The target was a GIY-YIG domain-containing protein from Leptospira wolffii.

Target sequence: MASNYNGEEIPAFSEIIDSAKTNINKVKIGEYGFFQFYKENGKEYSLYLSNLNPSVKLDHESKKDFKGLYILSDEGVVQYVGISKNVLLRIKQHFVSNSHYSASLVYLMALKEHEDSERAKGKNEKYKYKDLRKDLPNFDDFRKIQQEVMRDRWRISFIPEEKSFHLHVLETYAACELKAKWNSFQTH

Starting minibinder: MEEAKEEIEAMKEWAAQRLNEFKDEFLKEIKNKKERKFIRKAVKQNKKDMIEHIEGLLKEEEE

Structure prediction before any mutation:
């Protein structure tokens, strides 16, 4: 059953899930590479929109980005599902930024790598994503290598979605249905 | 089977946390007491429904 709130309709969960199933069935996993949207220009990356599927409707005011869900995959295996009001900017943050706040996926991977290394040494410490110490050893080295791999090999898919309740439910549903590797690690 | 159960439990925990974060973000701009109560109730129901959906995925794998 749909409900109204502050101008935005809050539909019944079954309606949101039906919409999410339709969107997931239509999405082409691995449709884009990072360099189809971003070109290296000196020390920066410049956004190029000419390769974007015409069916993706850009934000009506900015004409440069869109609200929705993004899916990151590596050779067909879904790695991460995220949402943003500015999906293309968020992709740049994951693939290029040197900050653990902006490159949060790479930080999550670095944390897991550190935990595995400590366990191999007979230590059994766990770090929760939210218990961050800023001094994760070797994060900069790990990040540079991992981001290069992501820019060169990982693929990107999009599902535009402007409705806030639809988008947040779509994120959790898609991560589960696509068996995204890294999403559940955010709660550890 | 146990690996699939661990994945399902981790996804339930993550989904619940993400929907709580959505609720908190949504409520930052809402001051009306009745609207806030409505949103909290709607998110609570969505969390329950999502958890049940995720548990259904486990049953499908067992079959």
């Amino acid at each position: 059953m749909a409900s109204n709130y502050n101008g935005e309709e809050i539909p019944a969960f079954s309606e949101i899930i039906d919409s999410a199933k339709t969107n997931i069935n239509k999405v082409k996993i691995g449709e884009y590479g990072f360099f189809q949207f971003y070109k290296e220009n000196g020390k920066e990356y410049s956004l190029y929109l000419s390769n974007l599927n015409p069916s993706v409707k850009l934000d009506h005011e900015s004409k440069k980005d869109f609200k929705g869900l993004y899916i990151l995959s590596d050779e067909g295996v879904v790695q991460y599902v995220g949402i943003s009001k500015n999906v293309l900017l968020r992709i740049k943050q994951h693939f290029v930024s040197n900050s653990h706040y902006s490159a949060s996926l790479v930080y999550l991977m670095a944390l897991k790598e550190h935990e595995d290394s400590e366990r191999a040494k007979g230590k059994n410490e766990k770090y929760k994503y939210k218990d961050l110490r800023k001094d994760l050893p070797n994060f900069d080295d790990f990040r540079k290598i991992q981001q290069e791999v992501m820019r060169d090999r990982w693929r990107i898919s999009f599902i535009p979605e402007e409705k806030s309740f639809h988008l947040h439910v779509l994120e959790t549903y898609a991560a589960c249905e696509l068996k995204a590797k890294w999403n559940s690690f955010q709660t550890h | 089977m146990e690996e699939a159960k661990e994945e399902i439990e981790a996804m339930k925990e993550w989904a619940a946390q993400r929907l709580n974060e959505f609720k908190d973000e949504f409520l930052k701009e809402i001051k009306n007491k009745k609207e806030r109560k409505f949103i909290r109730k709607a998110v609570k129901q969505n969390k329950k429904d999502m958890i049940e959906h995720i548990e259904g995925l486990l049953k499908e794998e067992e079959e």

All structures and outcomes described here were computed rather than measured.

## Trial 1: E35D and N46Y

The E35D and N46Y variant was predicted to bind far more strongly than the starting design, which could not be placed reliably on the target. Both mutations lay in binder helix 2. Y46 nestled against target F13, I16, F165 and V169 and hydrogen-bonded to the backbone of target P11, while D35 made no lasting contact. Tyrosine's ring and hydroxyl suit a hydrophobic patch edged by exposed backbone, although neither mutation was tested alone. This variant became the reference, the design used for further mutations and comparisons.

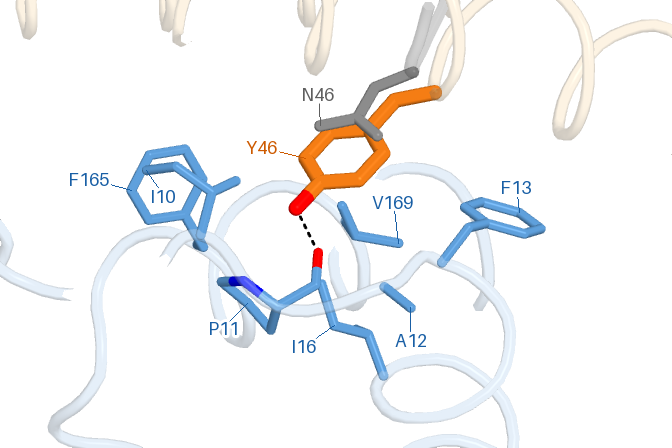
N46Y with target P11, F13, I16, F165 and V169 (old side chain gray, new orange, target residues blue). Here and below, any dashes link polar atoms that lie close in one sampled model; the description keeps to bonds found in a majority of the models.

## Trial 2: A10G and E29K

Following A10G and E29K in helix 1, predicted binding was reduced. Position 10 only grazed target S184 before and after, and position 29 had no steady partner. The contacts did not explain the loss, though glycine tends to destabilize helices. Neither mutation was kept.

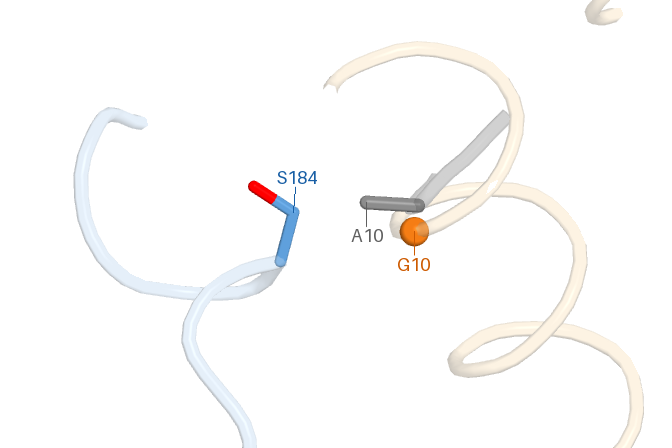
A10G with target S184.

## Trial 3: F26W

F26W gave a worse predicted binder. In helix 1, F26 rested against target Y5 and F165. Tryptophan kept both and added target S164, while binder E13 reached target T187. Extra contacts did not ensure a better fit, and the reference stood.

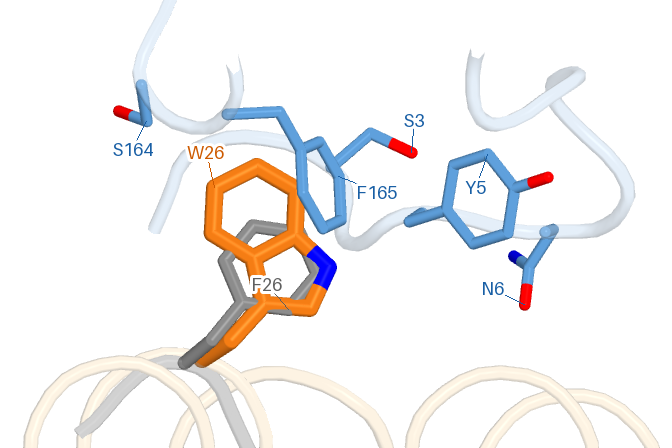
F26W with target Y5, S164 and F165.

## Trial 4: F26H

The expected effect of F26H on affinity was detrimental. Histidine preserved the packing against target Y5 and F165 and added a hydrogen bond to Y5. This aromatic patch may prefer a nonpolar ring of phenylalanine's size. F26 stayed.

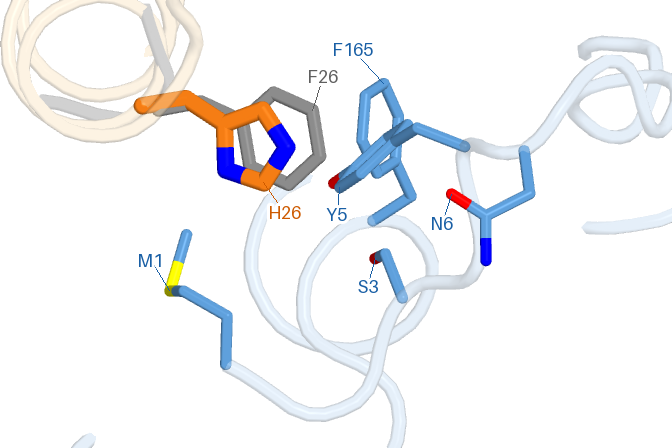
F26H with target Y5 and F165.

## Trial 5: A15M

The A15M variant's modelled binding was weaker than the reference's. Both side chains met target T172 from helix 1, and binder L19 gained contact with it too. No lost contact accounted for the result, but methionine may have been awkward to accommodate. Alanine was retained.

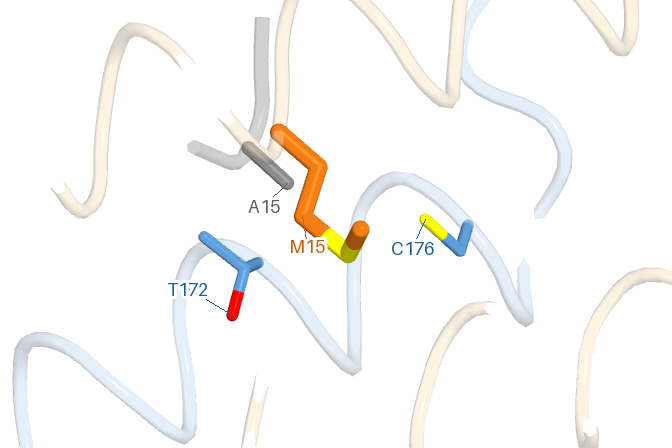
A15M with target T172 and C176.

## Trial 6: E61N

After E61N, near the end of helix 2, predicted binding was enhanced. E61 had formed a salt bridge with target K179, which asparagine merely brushed. Elsewhere, binder E13 gained packing against target T187. Why this exchange helped was unclear, but E61N joined the reference.

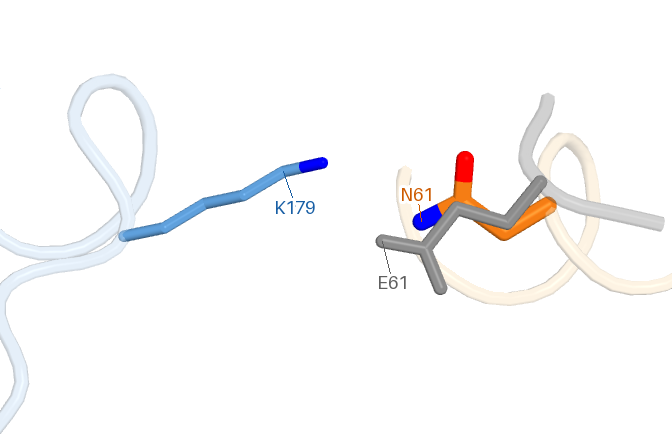
E61N with target K179.

## Trial 7: W14Y and R18N

W14Y and R18N, both in helix 1, made a far worse predicted binder. W14 had lain against target E171, T172, A175, N183, S184, Q186 and T187, hydrogen-bonding to the N183 backbone. Tyrosine reached only T172, N183 and S184, with a hydrogen bond to N183. R18N traded a salt bridge with target E171 for hydrogen bonds to E171 and T172, and binder A15 lost its packing against T172. This trial could not separate the mutations' effects, and both were dropped.

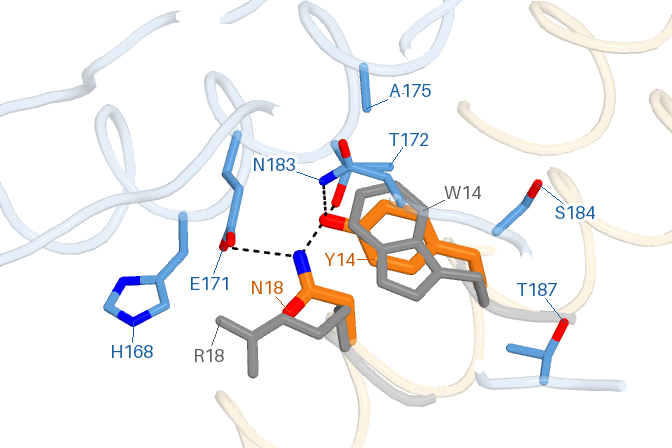
W14Y and R18N with target E171, T172, N183 and S184.

## Trial 8: R18N

R18N alone was strongly detrimental to computed affinity. Hydrogen bonds to target E171 and T172 again replaced the salt bridge. Binder A15 lost contact with target T172, and binder H53 lost its hydrogen bond to target E177. A short, neutral amide apparently could not replace arginine's reach and charge, so R18 remained.

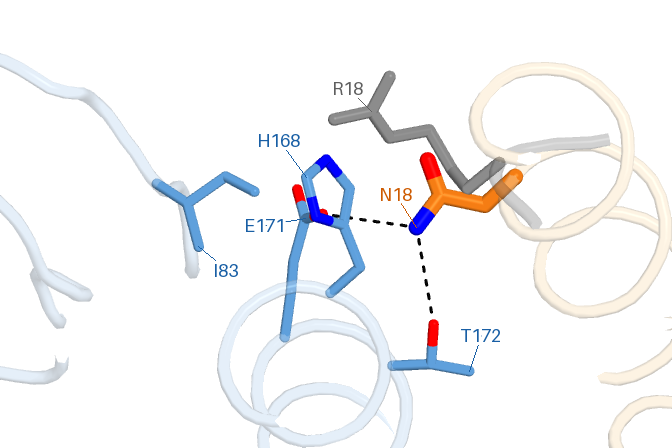
R18N with target H168, E171 and T172.

## Trial 9: L19I

The L19I variant was predicted to bind far more weakly than the reference and was discarded. In helix 1, leucine had packed against target V169, whereas isoleucine only skimmed target T172. Although equal in size, isoleucine branches nearer the backbone, which probably left V169 out of reach.

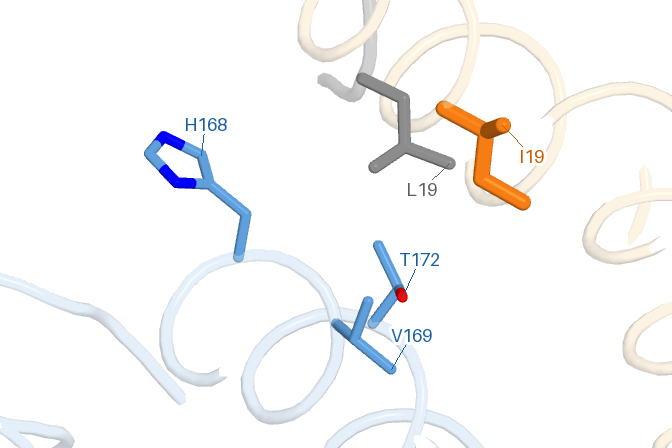
L19I with target H168, V169 and T172.

## Trial 10: W14F

With W14F, modelled binding was reduced. Phenylalanine still met target E171, T172, A175 and N183, but gave up S184, Q186, T187 and the backbone hydrogen bond. The bond between binder H53 and target E177 also disappeared. The smaller ring, lacking a hydrogen-bond donor, seemed only a partial substitute, and W14 stayed.

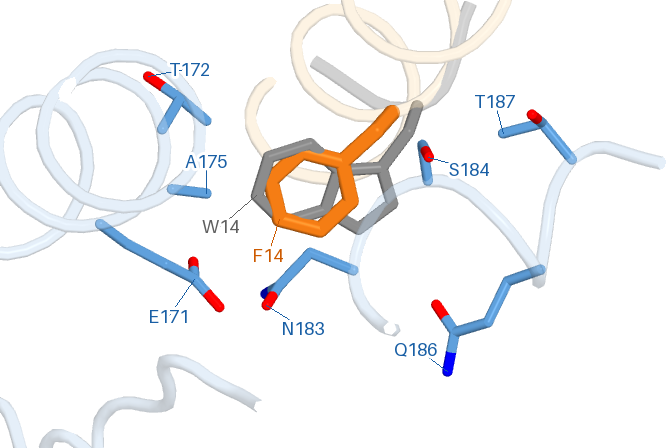
W14F with target E171, T172, A175, N183 and T187.

## Trial 11: D35M

D35M produced a much worse predicted binder and was not kept. In the current reference, D35 rested against target Y5. Methionine lost that packing and only brushed target S3, N4 and I10. A short polar side chain may better suit this largely polar stretch.

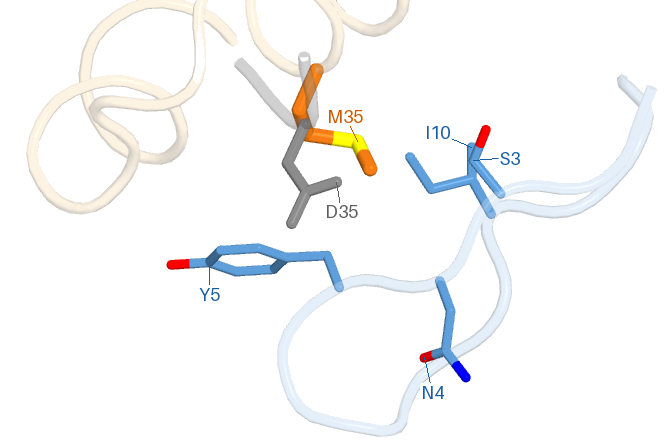
D35M with target S3, N4, Y5 and I10.

## Trial 12: W14L

The expected effect of W14L on affinity was severely detrimental. Leucine retained only target N183 and T187, without the hydrogen bond. Binder R18 gained packing against target E171 and a hydrogen bond to target Q186, apparently too little to replace tryptophan's broad ring. The reference was unchanged.

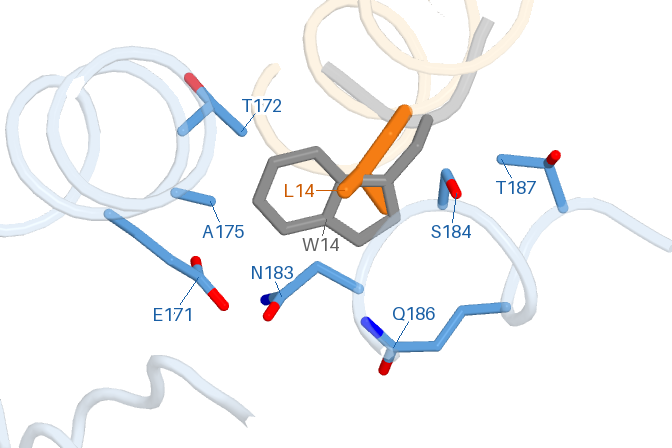
W14L with target E171, N183, Q186 and T187.

## Trial 13: A10G and F26I

The A10G and F26I variant had weaker computed binding than the reference and was set aside. Position 10 still grazed target S184 and T187, and position 26 still met target Y5 and F165. These unchanged contacts offered no explanation; a more flexible helix or the missing aromatic ring could have contributed.

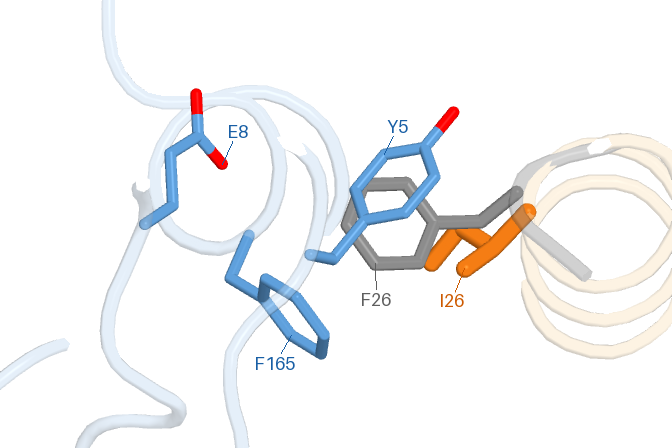
F26I with target Y5, E8 and F165.

## Trial 14: D49I

Following D49I in helix 2, predicted binding fell sharply. Aspartate had packed against target F13, but isoleucine scarcely reached it, and binder M50 lost its F13 contact too. Although more hydrophobic, isoleucine may have had a shape that disturbed the local packing. D49 was retained.

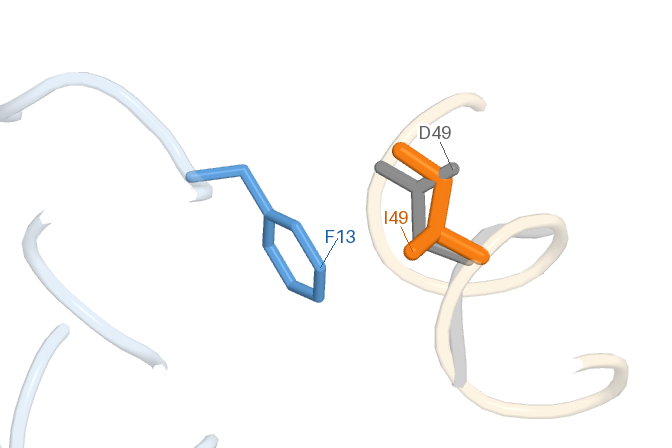
D49I with target F13.

## Trial 15: F38K

F38K, in helix 2, yielded a better predicted binder. Phenylalanine had only lightly touched target S3 and I10. Lysine hydrogen-bonded to the backbone of target N4, and binder D35 gained a hydrogen bond to the backbone of target N6. A flexible donor plausibly suited this exposed backbone better than an underused ring. F38K was carried into the reference.

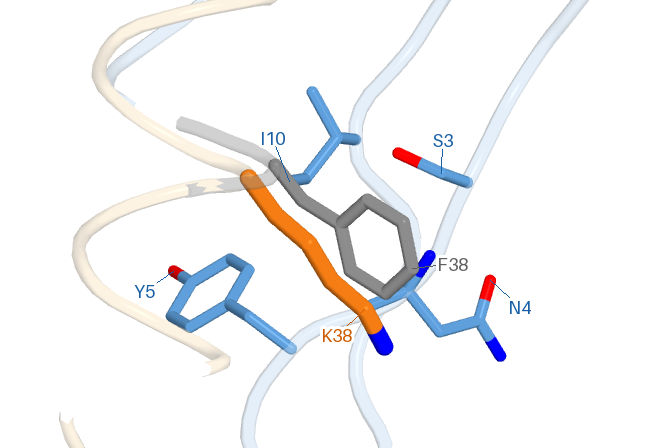
F38K with target S3, N4, Y5 and I10.

## Trial 16: Y46M

Y46M was highly detrimental to predicted affinity. Methionine kept target F13 and F165 but lost I16, V169 and the P11 hydrogen bond. Binder L19 also parted from target V169. This suggested that tyrosine anchored the patch through both ring and hydroxyl, and Y46 remained.

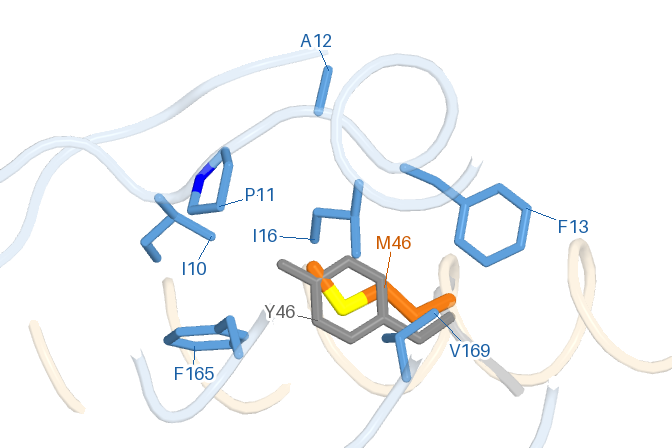
Y46M with target P11, F13, I16, F165 and V169.

## Trial 17: E7Q

The E7Q variant's modelled binding was on par with the reference's. In helix 1, glutamate had no consistent partner, whereas glutamine hydrogen-bonded to target S184. Such a bond may gain little over bonding to water. The mutation was not adopted.

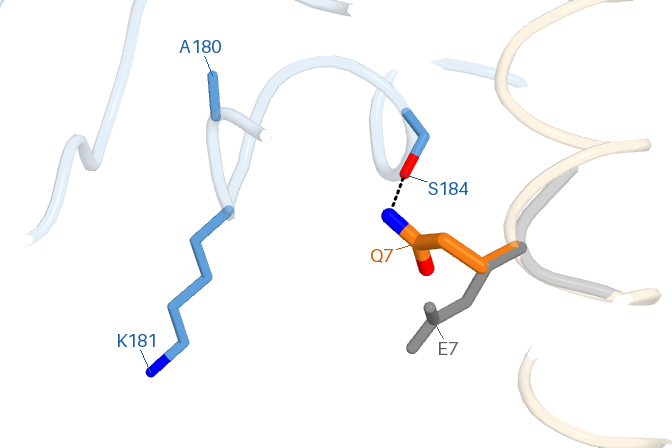
E7Q with target A180, K181 and S184.

## Trial 18: M11L and I54Q

After M11L in helix 1 and I54Q in helix 2, predicted binding was greatly reduced. Leucine kept methionine's contacts with target C176 and S184 and added K179 and N183, while position 54 still met C176. Binder I39 gained target I10 and F165, but binder L19 shifted from target V169 to T172, and binder H53 lost its bond to target E177. The interface may have settled less favorably, though neither mutation could be blamed individually. Both were dropped.

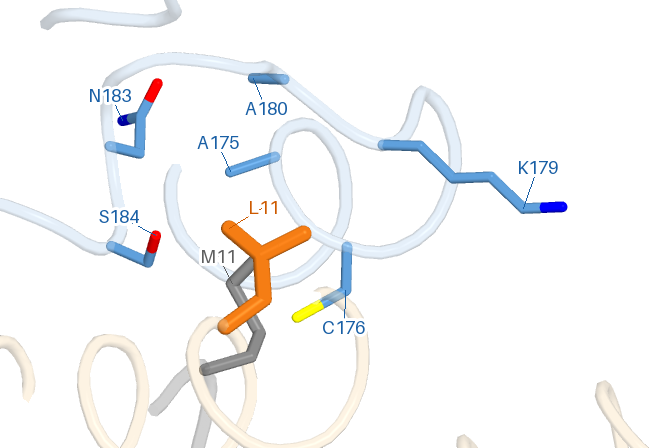
M11L with target C176, K179, N183 and S184.

The best design overall carried E35D, F38K, N46Y and E61N. It had a confidently modelled interface and was predicted to bind far better than the start.

Final sequence: MEEAKEEIEAMKEWAAQRLNEFKDEFLKEIKNKKDRKKIRKAVKQYKKDMIEHIEGLLKENEE

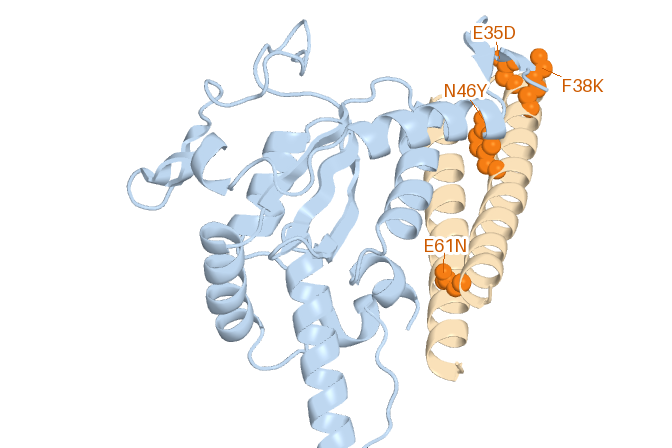
The final complex, with the target pale blue, the binder pale orange and side chains that differ from the start as orange spheres.

Against this target, the predictions favored aromatic anchors that also hydrogen-bond to the backbone: binder W14 beside target N183, and binder Y46 beside target P11, F13 and F165. They favored a long, positive side chain at binder position 18 for target E171, leucine at 19 for target V169, and phenylalanine at 26 for target Y5 and F165. Polar D35 and K38 on the binder suited the target's N-terminal backbone, while small A15, D49 and neutral N61 each outperformed the alternative tried. Binder M11, F22, M50, H53 and I54 also lined the interface, but were never varied singly.

The predictions argued against shrinking the anchors, shortening and neutralizing R18, or placing isoleucine at binder position 19 or 49 or methionine at 15 or 35. Added hydrophobicity or an extra hydrogen bond was no guarantee of better predicted binding.